Tuning an antibody Fv against a bS18 alanine N-acetyltransferase

The most distinctive residue at this site is a target glutamate that sits on a strand with two antibody arginines and an antibody aspartate gathered around it. The target is [ribosomal protein bS18]-alanine N-acetyltransferase from Armatimonadota, possibly just one domain of it. All structures here are computed, and each change in binding reflects a model's assessment of that variant's interface rather than a measurement.

Target sequence: MAGYQVEPMLESHMAAVMELERICNPAPWSESSFQAELSNHQATYLVATHNTTLVGFAGYWSIIDEAHVTNIAVHPNHRRNGVGRLLMERILEAAKTTDHTCSTLEVRAGNVAAITLYEKLGFVRCGLRKGYYPKDKEDAVVMWLYGLT

Starting Fv, numbered sequentially along each chain: VH: DVQLQESGPSLVKPSQTLSLTCSVTGDTGFPEDWSWIRKFPGNRLEYMGFVRPDESTYYNPSLKSRISITRDTSKNQYYLDLNSVTTEDTATYYCANRFLDYWGQGTLVTVSA VL: DIVLTQSPATLSVTPGNSVSLSCRASQSVGRLLHWYQQKSHESPRLLIKYMNELDSGIPSRFSGSGSGTDFTLSINSVETEDFGMYFCQQLSSNGITFGGGTKLEIK

A model of the two together, with the target as the first chain:
């Protein structure tokens, strides 16, 4: 991945994270929510940069031995460059090294590209949450990755 | 529709093993994690643990030395074994899926000499 | 273990009034706190997940707020169907535990 770096999310990233969140999420988290995540011992967040410009982020919550992916966002101008896969591989690698045995996520039922990526990473479909997303009431597919060792 | 039913003894003597079965009818179409929860007299709830489709488990640390949760997917049955019971294990026992969308009706188990 | 302390233990309210139920964690749990309702002779029912997200089919008079160690369940204009027990539940790397509960009863 030429020119892309992945590093821990820091306070100094917050302005760029909030701008990207507004672009990528129809129902964006607040700045105070992301600030709380930085001090939350159960949360792990990574950012992706391209030549020092923040272009993506991803994170998860640790619940027992499970990594519950909360967010993955990639700037539209960088989506076809494998940034989403890189971020997912790096958060799963971080989870594995900190003794998580599985991971889970929710994804819009119509987001075929993301679902395809997650299946290639070993996630399987395990359920449906009807009307999960608040603005358009789209269903979420629940996916699990077992055997993260 | 998915339905859960707890079965097993209503009375168990101290020091014995409490064994309960959860029978599931219907098909969610998805691999489920299955949980056991209990409610004590006085209305306190305790999350006991769950078993995943790959048979890995989570157990409440307060029960870890005494609890076993297992599954037989071919029978669509899930089991709780709680060893070395005392009168403090008297409770209503529920089986439920991991997300607590589906619950059994509960079965009262009394531990008494 | 993370201890969840719910207060008050019992809350008496006249229907139509609003109430707030408190849940305090011994350590931060971030947003990983759920609220359940249990009416007499029923199994618990999920109300609020992840601090402030209403579960499907839950009336909008229910809301959740807080963060970290201090959490609140609010019920605006309590209805007679709302009486019963309310439990908070935390999910953390240390495990899954319930609070001791708050009984909401008619005044």
């Amino acid at each position: 991945m030429a020119g892309y770096q992945v590093e821990p999310m820091l306070e100094s990233h917050m302005a760029a994270v909030m701008e990207l969140e507004r672009i990528c999420n129809p129902a964006p988290w607040s700045e105070s929510s992301f600030q709380a995540e930085l001090s939350n011992h159960q949360a792990t967040y990574l950012v992706a940069t391209h030549n020092t410009t923040l272009v993506g982020f991803a994170g998860y919550w640790s619940i027992i031995d499970e990594a519950h992916v909360t967010n993955i966002a990639v700037h539209p101008n960088h989506r076809r460059n494998g940034v989403g896969r890189l971020l997912m591989e790096r958060i799963l690698e971080a989870a594995k090294t900190t003794d998580h045995t599985c991971s889970t996520l929710e994804v819009r039922a119509g987001n075929v590209a993301a679902i395809t990526l997650y299946e290639k990473l070993g996630f399987v479909r395990c359920g449906l949450r009807k009307g999960y997303y608040p603005k358009d009431k789209e269903d979420a597919v629940v996916m699990w990755l077992y055997g993260l060792t | 529709d998915v339905q859960l039913q707890e079965s097993g003894p209503s009375l168990v003597k101290p020091s014995q093993t409490l064994s309960l079965t959860c029978s599931v009818t219907g098909d969610t179409g998805f691999p489920e994690d299955w949980s056991w929860i209990r409610k004590f007299p006085g209305n306190r709830l305790e999350y006991m643990g769950f078993v995943r489709p790959d048979e890995s488990t989570y157990y409440n640390p307060s029960l870890k030395s005494r609890i076993s949760i297992t599954r037989d997917t071919s029978k669509n049955q899930y089991y709780l074994d709680l060893n070395s019971v005392t009168t403090e294990d008297t409770a209503t026992y529920y089986c439920a899926n991991r997300f607590l969308d589906y619950w059994g009706q509960g079965t009262l188990v009394t531990v008494s000499a | 273990d993370i201890v969840l302390t719910q207060s008050p233990a019992t809350l008496s309210v006249t229907p139509g009034n609003s109430v707030s139920l408190s849940c305090r964690a011994s350590q931060s749990v971030g947003r990983l706190l759920h609220w359940y309702q249990q009416k007499s002779h029923e199994s618990p029912r999920l109300l609020i997940k992840y601090m402030n997200e209403l579960d499907s089919g839950i009336p909008s008079r229910f809301s959740g707020s807080g963060s970290g160690t201090d959490f609140t369940l609010s019920i605006n204009s309590v209805e007679t169907e709302d009486f019963g027990m309310y439990f908070c539940q935390q999910l953390s790397s240390n495990g899954i535990t319930f609070g001791g509960g708050t009984k909401l009863e008619i005044k």

That glutamate is target E66. At the start, heavy-chain R52 and R98 form salt bridges with it, and heavy-chain D33 lies nearby. Just before it in the target come the hydrophobic W61, I63 and I64, covered by light-chain loops and CDR-H2, while CDR-H1 rests against target C126 and G127. Each design is compared with the working design, meaning the best one so far.

The first design swaps E to D at heavy-chain position 55, in CDR-H2. Basically, this pushes predicted binding nowhere. Neither residue keeps a steady contact with the target, so shortening the side chain while keeping its charge probably has little to act on. The starting Fv remains the working design.

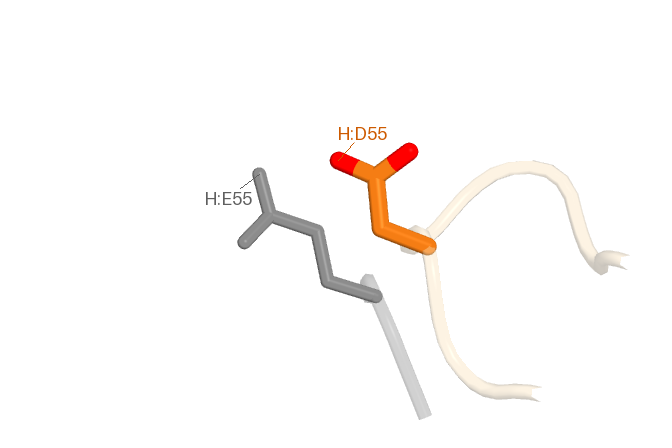
Heavy-chain E to D at position 55, with the old side chain gray and the new one orange; target residues, blue in close-ups, are too distant to appear here. Here and below, any dashes link polar atoms that lie close in one sampled model; the discussion ignores those that don't recur across predictions.

Following a swap of S to F at light-chain position 92, in CDR-L3, the modelled complex is less stable. Both residues lie against target Q42 and make a backbone-to-backbone hydrogen bond with target I64, and heavy-chain F30 even gains a contact with target R125. These contacts don't explain the decline, and the serine stays.

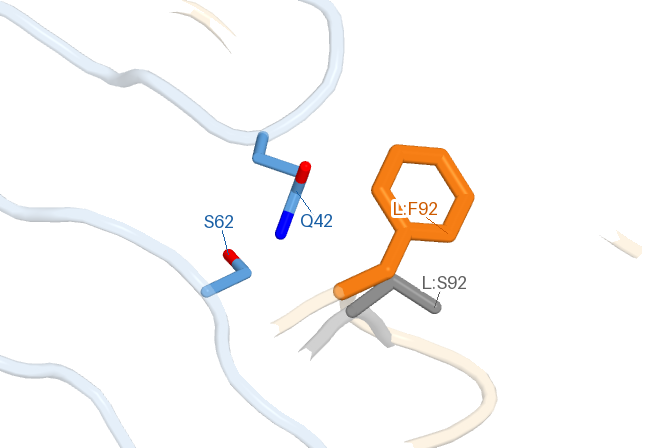
Light-chain S to F at position 92, with target Q42 and S62.

Swapping P to R at heavy-chain position 31, in CDR-H1, is predicted to make binding tighter. Proline simply rests on target C126, whereas arginine keeps that contact and hydrogen bonds to the backbone of target R125. Elsewhere, heavy-chain D1, P53 and F99 pick up target K130, Y146 and V142 respectively, while heavy-chain F30 leaves target G127. The new bond may help, as may freeing the loop from proline's rigid ring. This swap enters the working design.

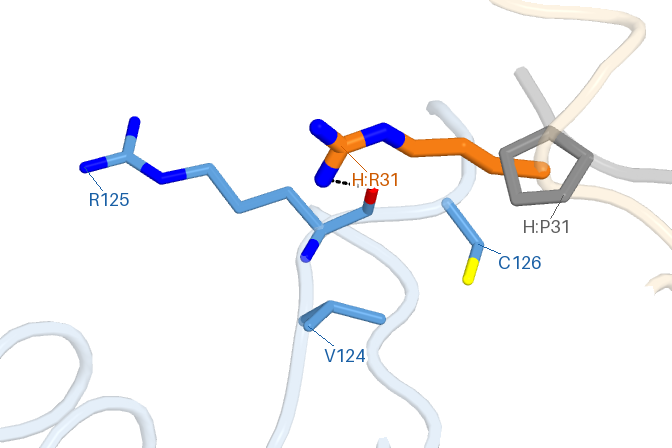
Heavy-chain P to R at position 31, with target V124, R125 and C126.

Next door, F to T at heavy-chain position 30 basically leaves predicted binding where it is. In the working design the phenylalanine no longer has a steady partner on the target, and threonine finds none either, which is probably why the ring is dispensable. Light-chain R31 gains a contact with target W29, but the swap is not kept.

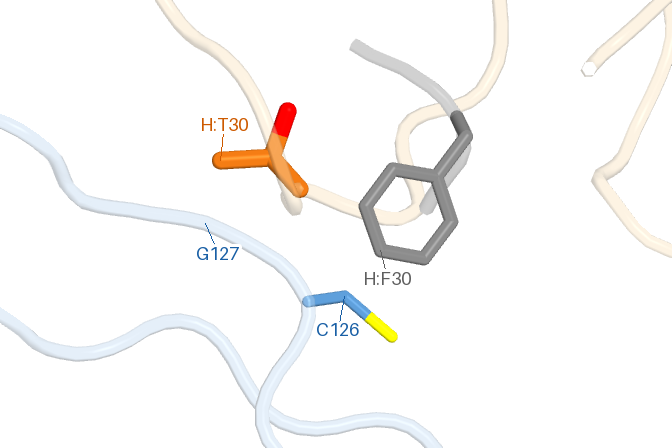
Heavy-chain F to T at position 30, with the old binder laid onto the new pose beside target C126 and G127.

Following two swaps together, R to D at heavy-chain position 31 and S to W at light-chain position 93 in CDR-L3, the modelled complex is about equally stable. Aspartate stays on target C126 and bonds to it backbone to backbone, replacing the bond to target R125. Tryptophan leans on target Q42, which serine only grazes. Heavy-chain F30 gains packing, but salt bridges to target R129 and K130 disappear. Gains and losses may cancel, and neither swap is carried forward.

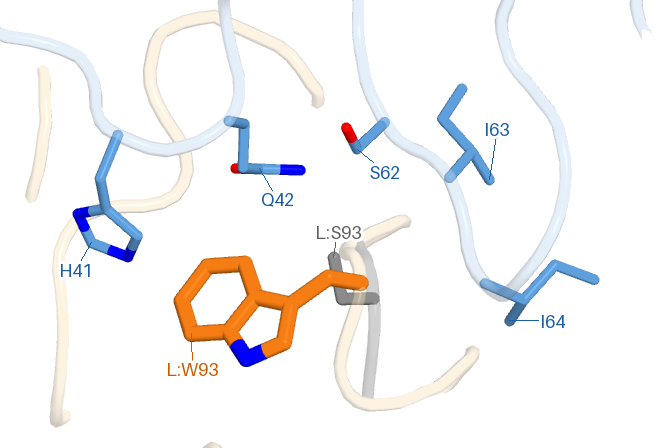
Light-chain S to W at position 93, with target H41, Q42, S62, I63 and I64.

Pairing that same R to D at heavy-chain position 31 with R to Q at heavy-chain position 52, in CDR-H2, is expected to make binding weaker. The aspartate again bonds to the backbone of target C126. Heavy-chain R52 forms salt bridges with target D65 and E66 and lies against target Y146, while the shorter, neutral glutamine hardly reaches that surface. Losing the charge pairing is the likely cause, although no design tests it alone. Both arginines stay.

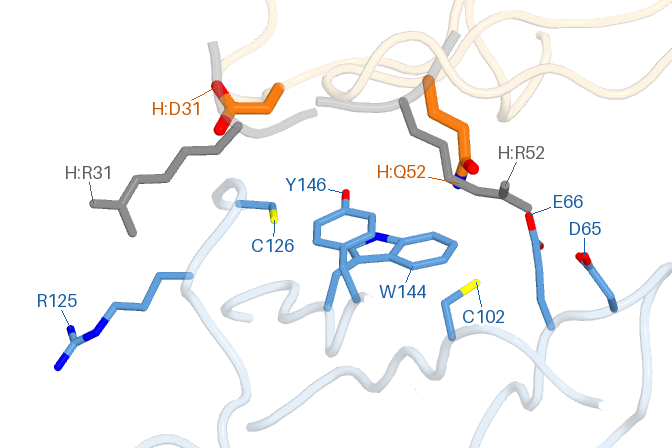
Heavy-chain R to Q at position 52 and R to D at position 31, with target residues including D65, E66, R125, C126 and Y146.

Basically, S to T at light-chain position 93 moves predicted binding neither up nor down. Threonine's extra methyl group comes with firmer contact on target S62, while heavy-chain R31 slips off target C126. The exchange seems too small to matter, and the working design is unchanged.

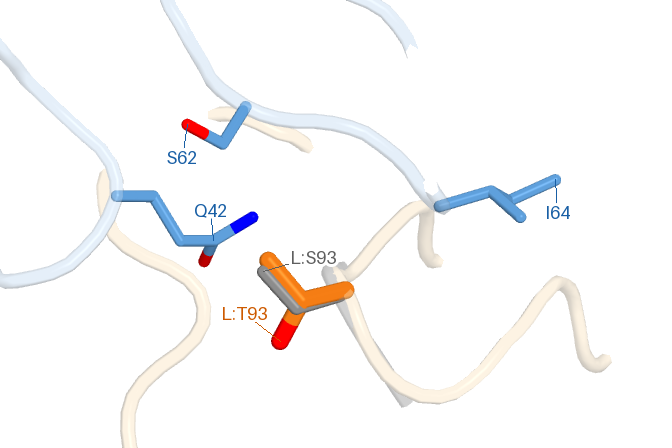
Light-chain S to T at position 93, with target Q42, S62 and I64.

Following E to Y at heavy-chain position 32, in CDR-H1, the complex is predicted to be about as stable as before. Glutamate only brushes target C126 and G127. Tyrosine settles onto that glycine, as does heavy-chain F30, but heavy-chain R31 loses its packing on target C126. More aromatic surface here apparently brings no net benefit, so the glutamate remains.

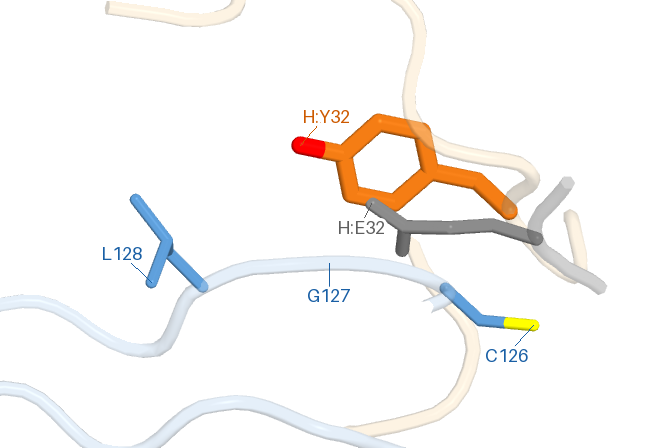
Heavy-chain E to Y at position 32, with target C126, G127 and L128.

Adding Y to F at heavy-chain position 58, in CDR-H2, along with L to E at light-chain position 32, in CDR-L1, should weaken binding according to the model. Phenylalanine still covers target I64. Glutamate keeps the leucine's contacts with target W61 and I63 but loses target Q42, and light-chain I96 comes away from target I64. Putting a carboxylate against hydrophobic side chains is plausibly costly, though the missing tyrosine hydroxyl could also contribute. Both swaps are dropped.

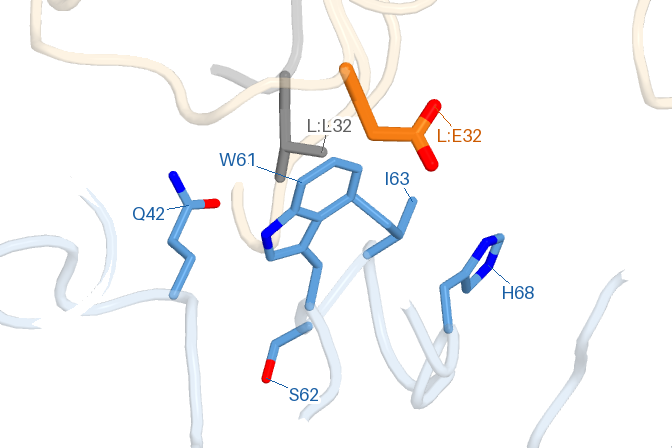
Light-chain L to E at position 32, with target Q42, W61, S62, I63 and H68.

In CDR-L3, L to R at light-chain position 91 pushes predicted binding downward. Arginine touches target I63 as leucine does, but the backbone hydrogen bond from this position to target Q42 is gone. Light-chain S93 gains bonds to target Q42 and S62, and heavy-chain F99 moves from target V142 to H68. A long, positive side chain may suit this spot poorly, and the swap is not kept.

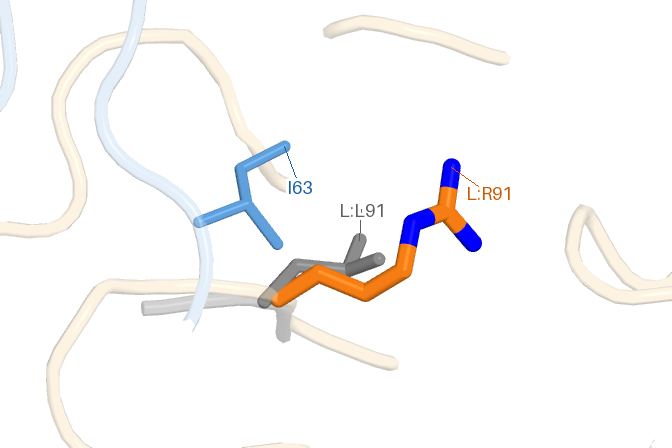
Light-chain L to R at position 91, with target I63.

Following Y to M at heavy-chain position 58, the computed complex is less stable. Methionine still meets target I64, but a flexible chain may cover it less well than a flat ring does. Farther off, light-chain K49 loses target Y132 while CDR-H1 gains contacts with target C126 and G127, so the cause is uncertain. The tyrosine stays.

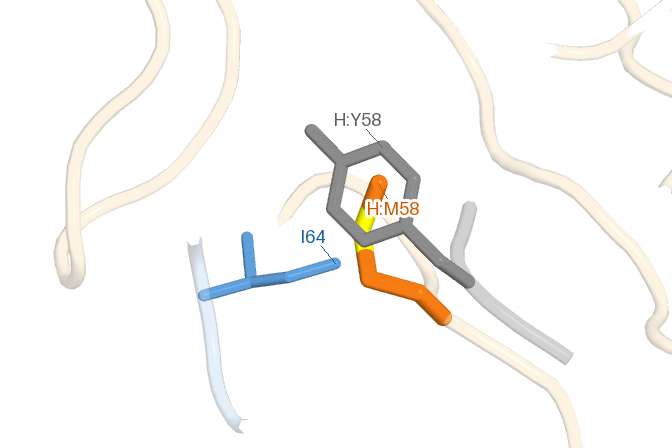
Heavy-chain Y to M at position 58, with target I64.

Swapping S to L at light-chain position 93 is expected to make binding no different. Leucine rests against target Q42 and S62, which serine barely reaches, and the other contacts hold. As with tryptophan and threonine, extra contact from this position seems to buy little, and the working design keeps its serine.

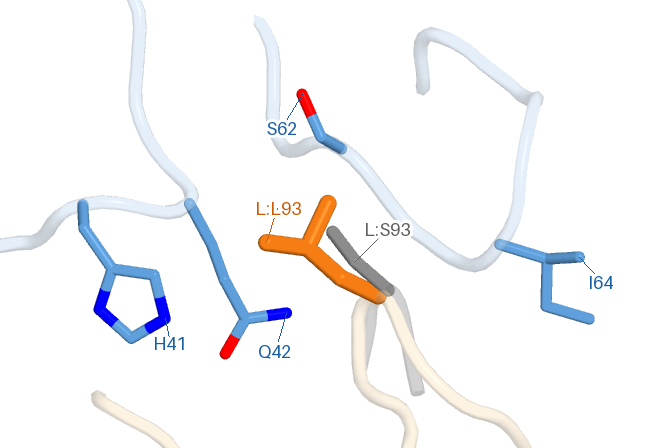
Light-chain S to L at position 93, with target H41, Q42, S62 and I64.

Another design combines S to G at light-chain position 56, in CDR-L2, with S to N at light-chain position 92. Basically, the pair leaves predicted binding level. Glycine gives up the serine's hydrogen bond to the backbone of target G131, while asparagine preserves the backbone bond to target I64. Heavy-chain F30 spreads over target C126 to L128 as heavy-chain R31 loses its packing there. The lost bond may be minor or compensated, and neither swap is kept.

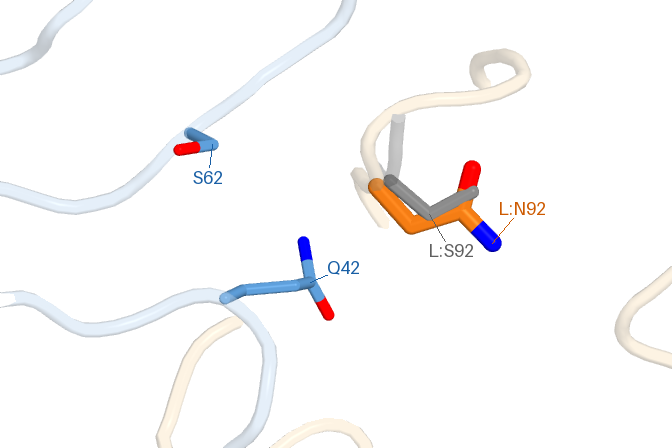
Light-chain S to N at position 92, with target Q42 and S62.

Following G to L at light-chain position 95, in CDR-L3, the modelled complex is far less stable. Glycine only skims target I64, and leucine makes no lasting contact, yet the binder shifts on the target. Heavy-chain R52 loses its packing on target E66 and Y146, and heavy-chain D1 loses its salt bridge with target K130, although heavy-chain F30 and F99 find new contacts. The loop probably needs glycine's small size or unusual backbone angles, and the glycine stays.

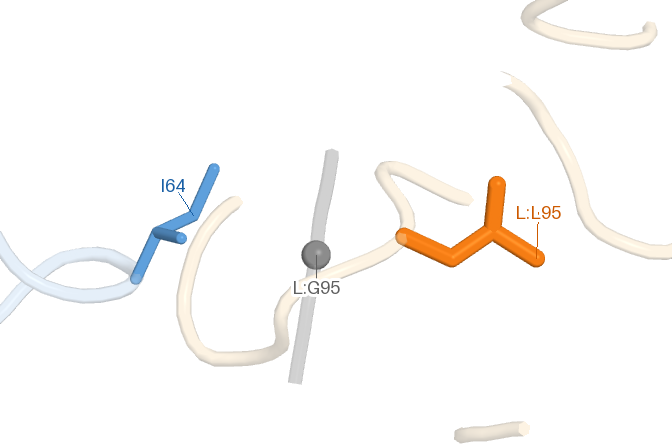
Light-chain G to L at position 95, with target I64.

Putting L to E at light-chain position 91 into the binder is predicted to make binding tighter. Like arginine at this position, glutamate keeps the contact with target I63 and loses the backbone bond to target Q42, so the direct contacts don't explain their opposite outcomes. A local preference for negative charge would fit both, but no salt bridge appears. The glutamate joins heavy-chain R31 in the working design.

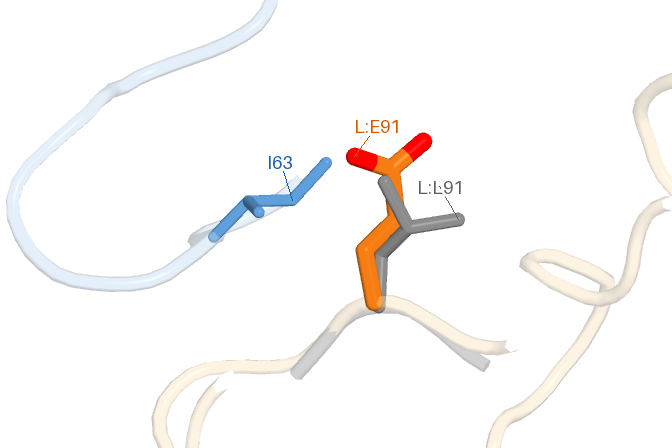
Light-chain L to E at position 91, with target I63.

Taken together, D to P at heavy-chain position 33, in CDR-H1, and S to T at light-chain position 92 push predicted binding upward. The aspartate hydrogen bonds to target Y146 but sits close to the like charge of target E66. Proline removes that charge and lies against target W144. Threonine keeps the backbone bond to target I64 and adds contact with target Q42, which light-chain S28 and L32 now also engage. The backbone of heavy-chain R31 bonds to target Y146, while heavy-chain F50 and Y102 lose contacts. Relief of repulsion and new packing are both plausible causes, and the credit can't be divided. Both swaps are carried forward.

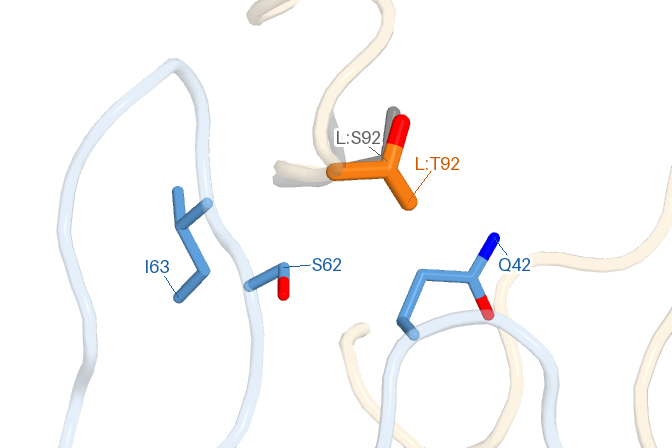
Light-chain S to T at position 92, with target Q42, S62 and I63.

Following G to R at light-chain position 30, in CDR-L1, and Y to D at light-chain position 50, in CDR-L2, the predicted complex is less stable. Arginine reaches well beyond glycine, touching target A36 and N40 and forming a salt bridge with target E37. Aspartate, however, loses the tyrosine's hold on target W61, and light-chain S28 and L32 let go of target Q42. Uncovering the tryptophan may outweigh the new salt bridge, though replacing a loop glycine could hurt too. Neither swap is kept.

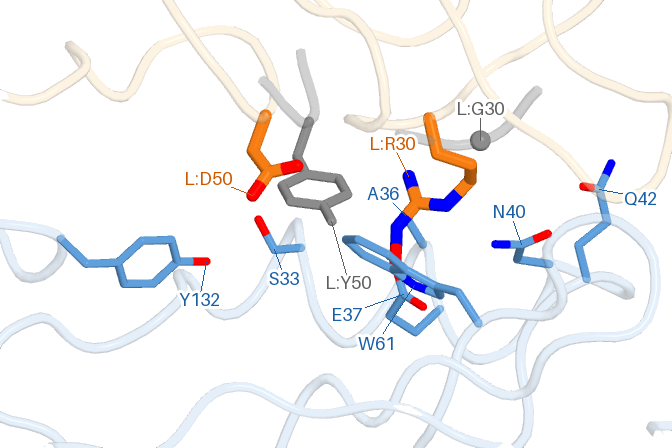
Light-chain G to R at position 30 and Y to D at position 50, with target residues including A36, E37, N40, Q42 and W61.

The best design overall therefore carries P to R at heavy-chain position 31, D to P at heavy-chain position 33, L to E at light-chain position 91 and S to T at light-chain position 92. It is predicted to bind far better than the starting Fv, and its interface is modelled with confidence.

Final Fv: VH: DVQLQESGPSLVKPSQTLSLTCSVTGDTGFREPWSWIRKFPGNRLEYMGFVRPDESTYYNPSLKSRISITRDTSKNQYYLDLNSVTTEDTATYYCANRFLDYWGQGTLVTVSA VL: DIVLTQSPATLSVTPGNSVSLSCRASQSVGRLLHWYQQKSHESPRLLIKYMNELDSGIPSRFSGSGSGTDFTLSINSVETEDFGMYFCQQETSNGITFGGGTKLEIK

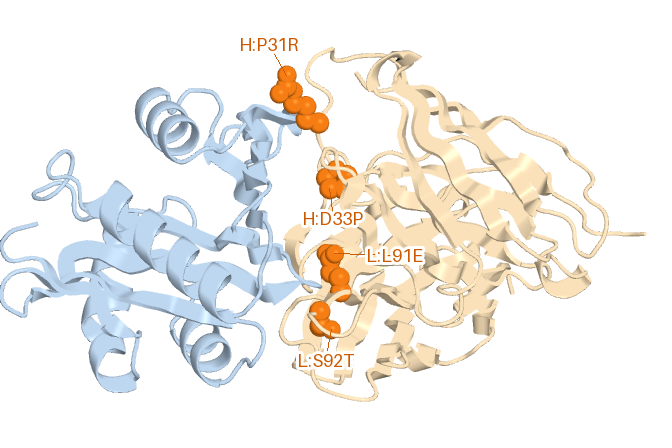
The whole final complex, with the target pale blue, the binder pale orange and the side chains that differ from the start as orange spheres.

Against this target, the predictions favor positive charge facing target D65 and E66, supplied by heavy-chain R52 and R98. Beside them, they favor nonpolar contact with target V142, W144 and Y146 from heavy-chain F99, P33 and P53, although P33 is only tested with a second swap. Target W61, I63 and I64 appear best covered by aromatic or aliphatic side chains, namely light-chain L32, Y50 and I96 and heavy-chain Y58. Arginine is preferred to proline at heavy-chain position 31, glutamate does best at light-chain position 91, and a small polar residue suits light-chain position 92, whose backbone pairs with target I64.

The predictions most strongly disfavor leucine in place of light-chain G95. They also argue against arginine at light-chain position 91, phenylalanine at light-chain position 92 and methionine at heavy-chain position 58. Less directly, the paired swaps warn against neutralizing heavy-chain R52 or placing acids at light-chain positions 32 and 50, opposite target W61. Extra contact alone, as at light-chain position 93 or heavy-chain position 32, brings no predicted gain.